# Side-chain changes in a nanobody against a Barwin domain

A protein surface that mixes a bulky aromatic ring, short loop residues and charges of both signs poses a problem of fit: a binder must cover the nonpolar parts without crowding the backbone or burying a charge unpaired. The site studied here, on a Barwin domain-containing protein from Xylariales, was of this kind. All structures and outcomes were computed by a predictive model, not measured.

Target sequence: MFSLTKIVAAVGLVATSAVAFTGDLTHYDAGLGACGWTNTASDMIVALAIAQYGTDANPNNAAVCGKQIAINYNGKTVVAEVVDKCWGCASGDIDVSNAVFSQLTDLGVGRVQVTWDFI

Starting nanobody: QVQLVETGGGLVQAGGSLRLSCAASGRTDGIDIMAWFRQAPGTEREFVALIEWDGSTEYADSVKGRFVISRDNDKNMAYLQMNSLKSEDTAIYYCGAYAGVWNEDLGGPVYEHYWGQGTQVTVSS

Modelled complex:
Amino acid sequence: MFSLTKIVAAVGLVATSAVAFTGDLTHYDAGLGACGWTNTASDMIVALAIAQYGTDANPNNAAVCGKQIAINYNGKTVVAEVVDKCWGCASGDIDVSNAVFSQLTDLGVGRVQVTWDFI
Amino acid sequence: QVQLVETGGGLVQAGGSLRLSCAASGRTDGIDIMAWFRQAPGTEREFVALIEWDGSTEYADSVKGRFVISRDNDKNMAYLQMNSLKSEDTAIYYCGAYAGVWNEDLGGPVYEHYWGQGTQVTVSS
Repeated sequence: MFSLTKIVAAVGLVATSAVAFTGDLTHYDAGLGACGWTNTASDMIVALAIAQYGTDANPNNAAVCGKQIAINYNGKTVVAEVVDKCWGCASGDIDVSNAVFSQLTDLGVGRVQVTWDFI
Repeated sequence: QVQLVETGGGLVQAGGSLRLSCAASGRTDGIDIMAWFRQAPGTEREFVALIEWDGSTEYADSVKGRFVISRDNDKNMAYLQMNSLKSEDTAIYYCGAYAGVWNEDLGGPVYEHYWGQGTQVTVSS
């Protein structure tokens, strides 16, 4: 005896963040970046560690150039565009413009742990 | 605030080996990552290898399997063992460090990249 066909599609409620990164957030002086663009401290931009940016001899060719990430800290979310690489960043760490960092916490903190993912 | 000095460069035949050393001095207790870059005439400075404080490494594709980076955290040294050298490895090799240094105006650390003066590696055919 049997009365049902309730196939509940697991809704796309898990579409996010199965591969989210955890790492440290720092801030840097923007300028000419590895993607070949010039930015300023007021732009919403990020430099990725080499592990996420890649090691192509021409850094302008990196597939991540121009992609956006969402950065989460203490219930705040900020979006930044990938424009550079940070060779001094450990894998999963990100280095952002002052504009991005200051929306999340005070510049004087210098380094905080965040989560982030590509969007 | 951090000074880096490279040694070990020189002339070597293709297929040979060299080992580069980088000594860090000054404010070294904030050094997170040490790295090697290189620059051939008429090109941009190119990433070669990095090593994190915990020993994790990344390599440029062009040197994987031939070069090995290592570090001695107690001595603030980084090393680049270069094997199976090719003429295209000819370049000036620069040591780099990424370090958090206290900034009085912000009341906290600021993370910056530091460079050495470079050491020439020449691979003859």

Residues were numbered sequentially along each chain, not by an antibody scheme. Each mutant was made from, and compared with, the baseline, the best design up to that point.

## Y98->R

The binder's Y98, in CDR3, hydrogen-bonded to target T26 and packed against C86 and G88. The Y98->R mutant behaved as a severely compromised binder in the prediction. It could not be placed reliably, so the arginine's contacts were unknown, and the starting design remained the baseline.

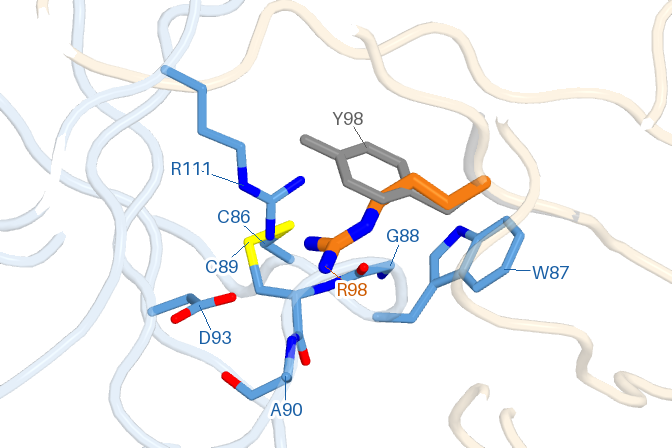
Y98->R beside target C86, W87, G88 and R111, with the old side chain gray, the new one orange and target residues blue. Each close-up shows one of several predicted models, with close polar atoms joined by dashes; the discussion ignores those that don't recur across predictions.

## P109->H

P109, in CDR3, grazed target G108, V109 and G110. By the model's reckoning, the histidine mutant was a far weaker binder, with no dependable pose. Proline restricts the backbone, so its loss may have loosened the loop.

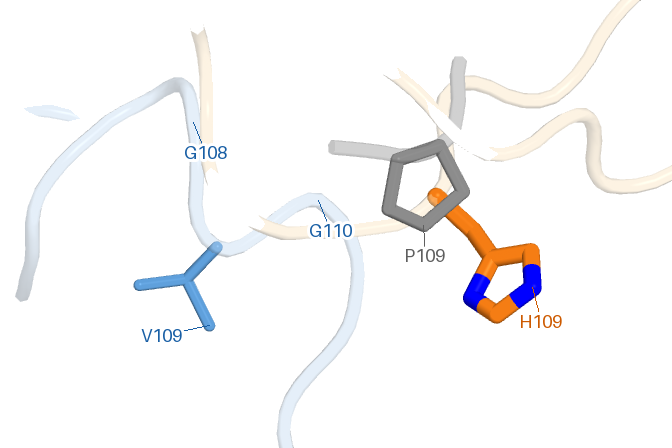
P109->H beside target G108, V109 and G110.

## Y98->M

Methionine replaced the tyrosine that met target T26, C86 and G88. Predicted affinity worsened greatly, and the complex became uncertain. Losing both the ring and its hydroxyl plausibly left this partly polar patch poorly matched.

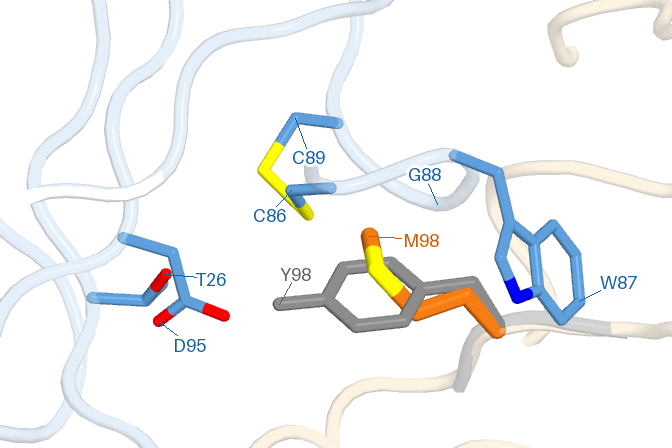
Y98->M beside target T26, C86 and G88.

## L50->I and G96->V

The binder's L50 (CDR2) brushed target I50 and W87, while G96 (CDR3) brushed W87. For this mutant, computed affinity declined steeply and no clear pose emerged. Both new side chains branch near the backbone and may have crowded the tryptophan, but their effects could not be separated.

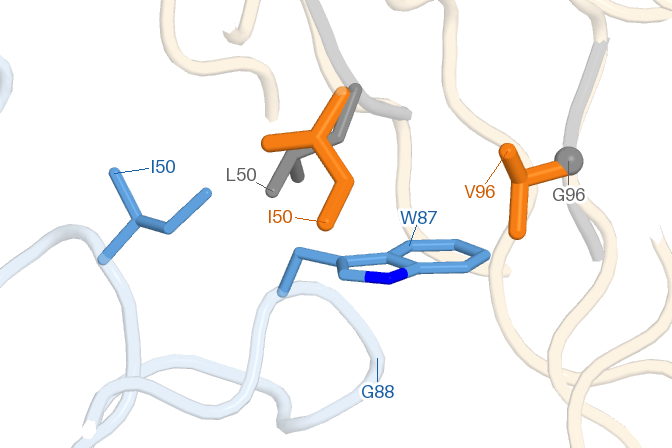
L50->I and G96->V beside target I50 and W87.

## I33->R

I33, in CDR1, rested on target G88 and C89. Given I33->R, modelled binding dropped sharply, leaving no credible arrangement. A long, charged side chain probably had little room against this stretch of loop.

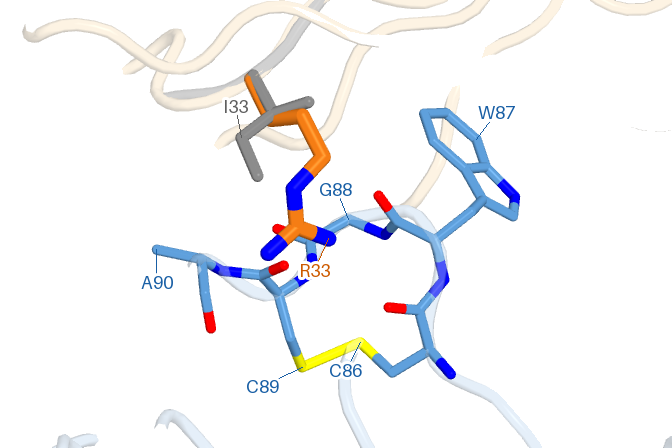
I33->R beside target G88 and C89.

## E52->T and Y111->V

E52 (CDR2) lay against target A90, and Y111 (CDR3) against target T26 and R111. With both changes, the predicted interaction was badly undermined and the pose unresolved. Valine cannot offer an arginine the broad face that tyrosine does, although either shortening could have been responsible.

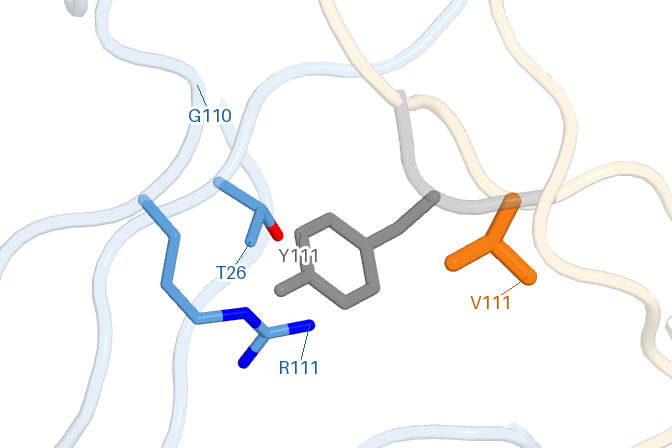
Y111->V beside target T26, G110 and R111.

## P109->A

Alanine replaced the proline that skimmed target G108 to G110. The mutant behaved as a much poorer binder in the model, without a settled pose. Since a small replacement fared like the larger histidine, loop shape seemed a likelier cause than crowding.

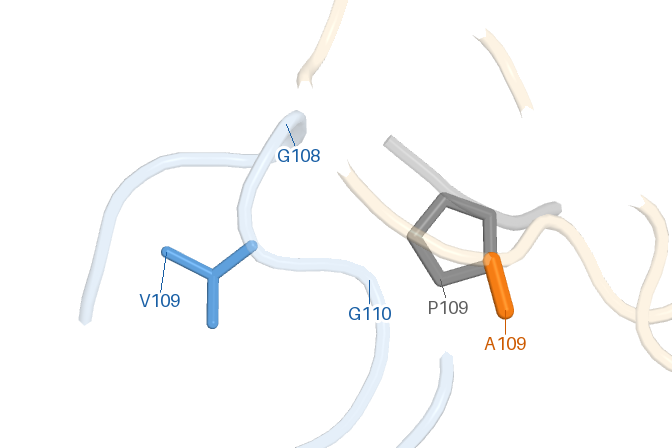
P109->A beside target G108, V109 and G110.

## L106->S

L106, in CDR3, lightly touched target H27, L107 and G108. The model judged the serine mutant far weaker and could not position it confidently. A small polar group may have removed useful nonpolar cover from the target's leucine.

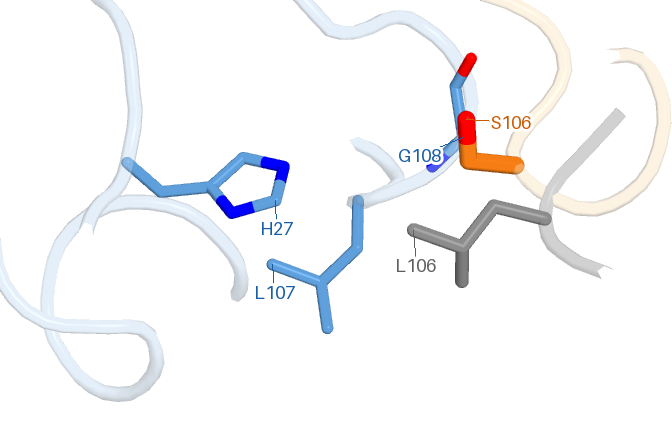
L106->S beside target H27, L107 and G108.

## G107->S

The binder's G107, in CDR3, made only glancing contact with target G108. Expected affinity worsened greatly with serine, and no trustworthy pose remained. So slight a contact did not explain this; the loop may have needed glycine's backbone freedom.

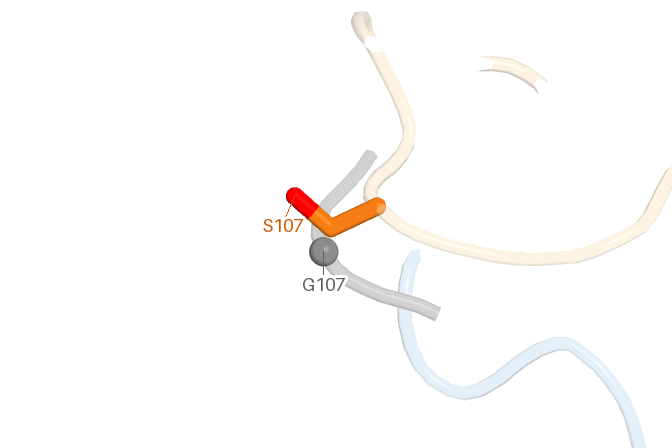
G107->S, with no target residue near enough to be drawn.

## L50->M and H113->L

The binder's L50 sat at the edge of target I50 and W87, while H113 (CDR3) packed on W87 and hydrogen-bonded to the target's G88 backbone. Predicted affinity declined heavily for this mutant, whose placement was uncertain. Leucine cannot make that hydrogen bond, a plausible cost, though the methionine may also have contributed.

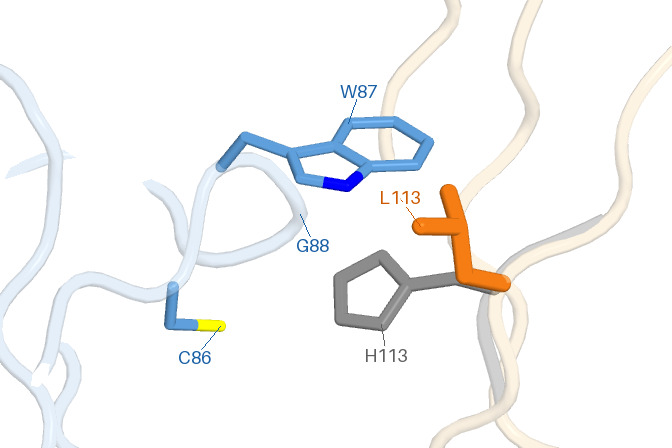
H113->L beside target C86, W87 and G88.

## Y59->V and G108->R

Y59 (CDR2) had no persistent target contact, and the binder's G108 (CDR3) just reached the target's own G108. Given these changes, computed binding dropped far below the baseline, with no convincing pose. Arginine may have distorted the loop, or valine disturbed the nanobody's fold.

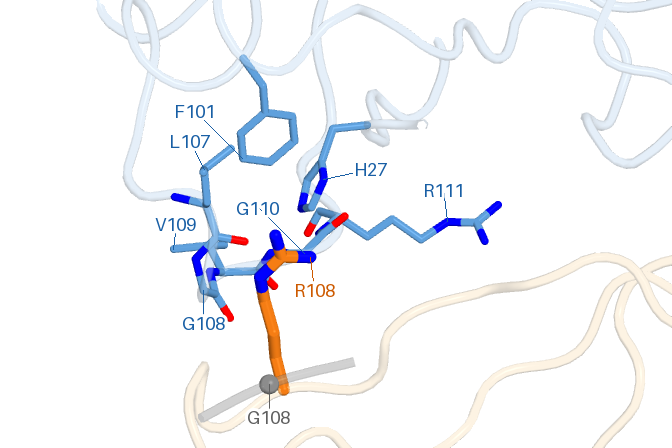
Binder G108->R beside target H27, L107, G108 and R111.

## I33->A

Alanine replaced the isoleucine lying on target G88 and C89. The predicted interaction was reinforced, and this mutant became the baseline. A33 touched only G88, but the binder's L50 now packed on target W87, and Y98 gained W87 and C89. Trimming the side chain apparently let the target loop settle closer, consistent with the poor showing of arginine here.

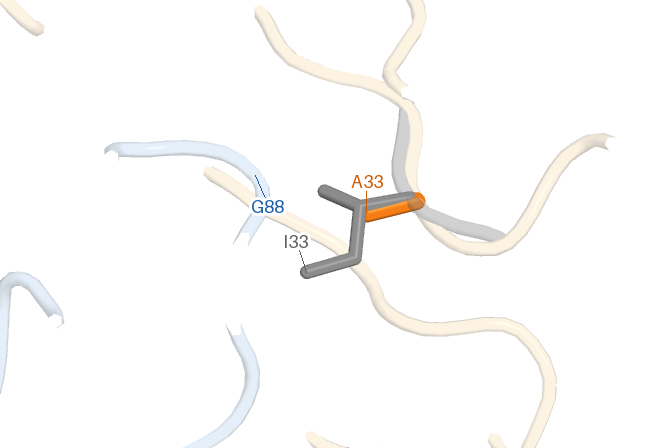
I33->A beside target G88.

## E52->M and W102->F

In this baseline, E52 only skirted target C89 and A90, and W102 (CDR3) had no lasting contact. The mutant behaved as an improved binder in the prediction, and both changes were carried forward. M52 packed on A90, F102 stayed clear of the target, and binder F47 lost its packing on target I50. Methionine probably suited the nonpolar patch better than a carboxylate, although neither change was tested alone.

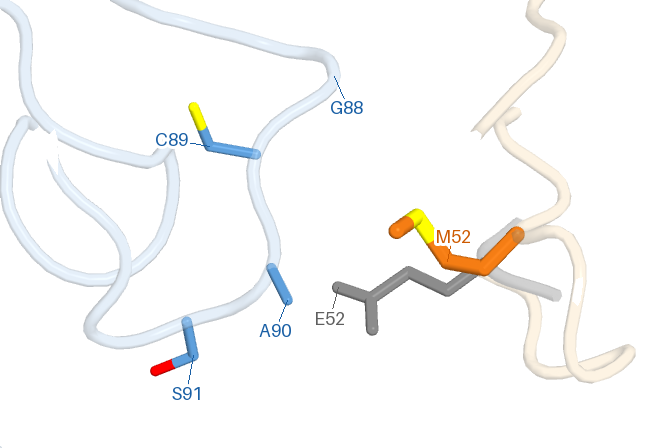
E52->M beside target C89 and A90.

## Y98->K

Y98 now lay along target C86, W87, G88 and C89. By the model's reckoning, the lysine mutant was weaker, and it was not kept. K98 retained C86 and G88, hydrogen-bonded to T26 and formed a salt bridge with D95, but came close to the target's like-charged R111. Binder F47 regained target I50, and Y111 gained target G110. Repulsion and lost ring packing may have outweighed these gains.

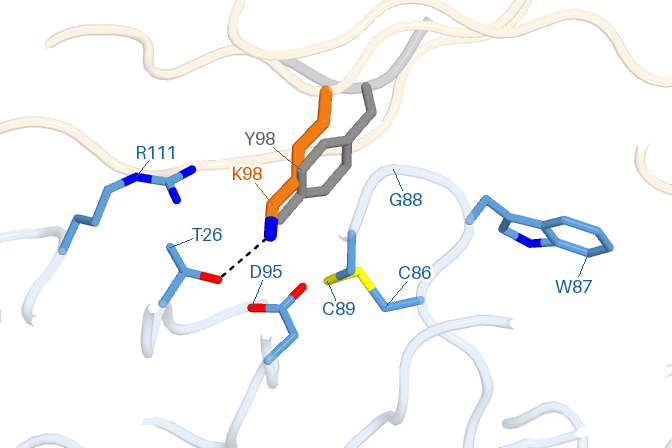
Y98->K beside target T26, C86, D95 and R111.

## Y98->F

Phenylalanine replaced the tyrosine spanning target C86 to C89, removing only its hydroxyl. Predicted affinity worsened greatly, and the pose was no longer reliable. Together with the methionine result, this suggested that the position needed a polar tip, though lysine and arginine had shown that one was not sufficient.

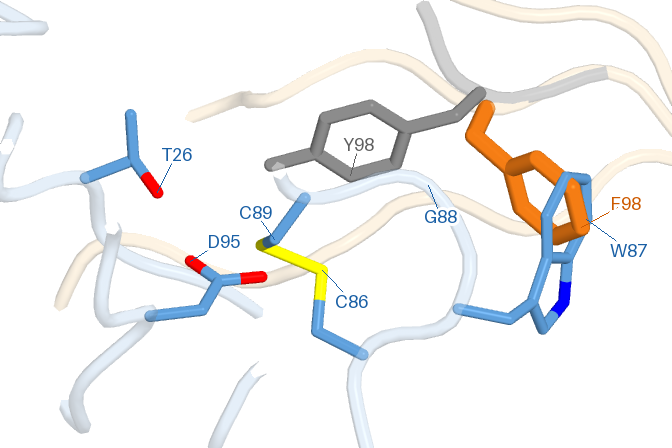
Y98->F beside target T26, C86, W87 and D95.

## E58->I and Y98->R

E58 (CDR2) had no regular target contact, while Y98 covered target C86 to C89. For this mutant, computed affinity improved greatly, and it became the baseline. I58 and F47 both packed on target I50, and M52 reached C89. R98 made the same contacts as lysine had, including the D95 salt bridge and the approach to R111. Binder V110 lost target H27, Y111 lost a hydrogen bond to R111, and H113 lost packing on C86.

Arginine's flat, spread-out charge may have bridged T26 and D95 better than lysine's, while isoleucine added nonpolar contact. Yet Y98->R alone had fared badly in the starting design, so any benefit apparently depended on the other changes, and the gain could be credited only to the pair.

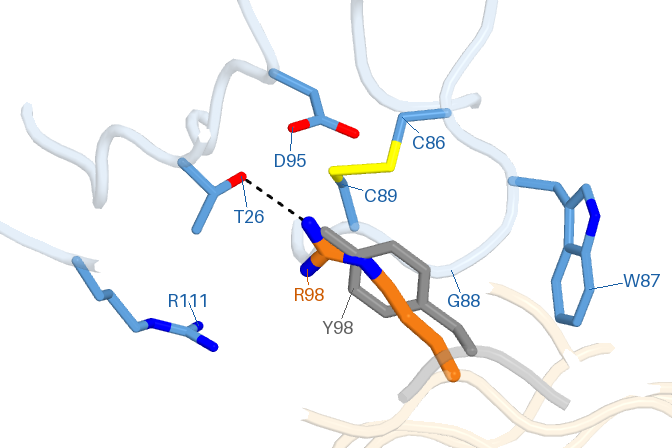
Y98->R beside target T26, C86, D95 and R111.

## D29->F

The binder's D29, in CDR1, made no sustained contact with the target. Given D29->F, modelled binding rose, and the change was retained. F29 made no steady contact either, and binder P109 lost its packing on target G110, so the contacts did not explain the gain.

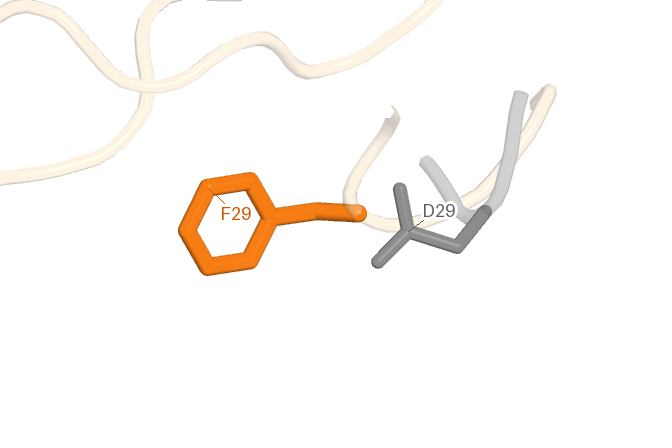
Binder D29->F, with no target residue near enough to be drawn.

## The resulting design

The best design combined D29->F, I33->A, E52->M, E58->I, Y98->R and W102->F. It was predicted to bind far better than the start, through a confidently modelled interface.

Final nanobody: QVQLVETGGGLVQAGGSLRLSCAASGRTFGIDAMAWFRQAPGTEREFVALIMWDGSTIYADSVKGRFVISRDNDKNMAYLQMNSLKSEDTAIYYCGARAGVFNEDLGGPVYEHYWGQGTQVTVSS

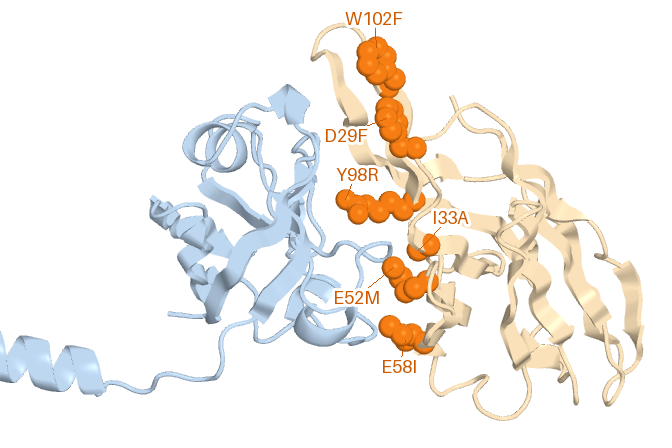
The final complex, with the target pale blue, the binder pale orange and the changed side chains as orange spheres.

## What the target favored

The predictions favored enclosing target W87 with binder A35, F37, L50, H113 and W115, with H113 also hydrogen-bonding to the G88 backbone. They preferred a small residue at binder position 33, and nonpolar side chains facing target I50 (F47, I58), C89 and A90 (M52), and L107 (L106). Target R111 was met by an acid, D32, and an aromatic ring, Y111. At binder position 98 they favored a long side chain with a polar tip, with arginine reaching target T26 and D95 in the final context. Two like-charge approaches remained: binder R98 near target R111, and binder E112 near target D29.

The predictions argued against bulk at binder position 33, a purely nonpolar residue at 98, and replacing L106, G107 or P109 in CDR3 despite their light initial contacts. Evidence for keeping the binder's L50, Y59, G96, G108, Y111 and H113 was less direct, since each was changed only as part of a pair.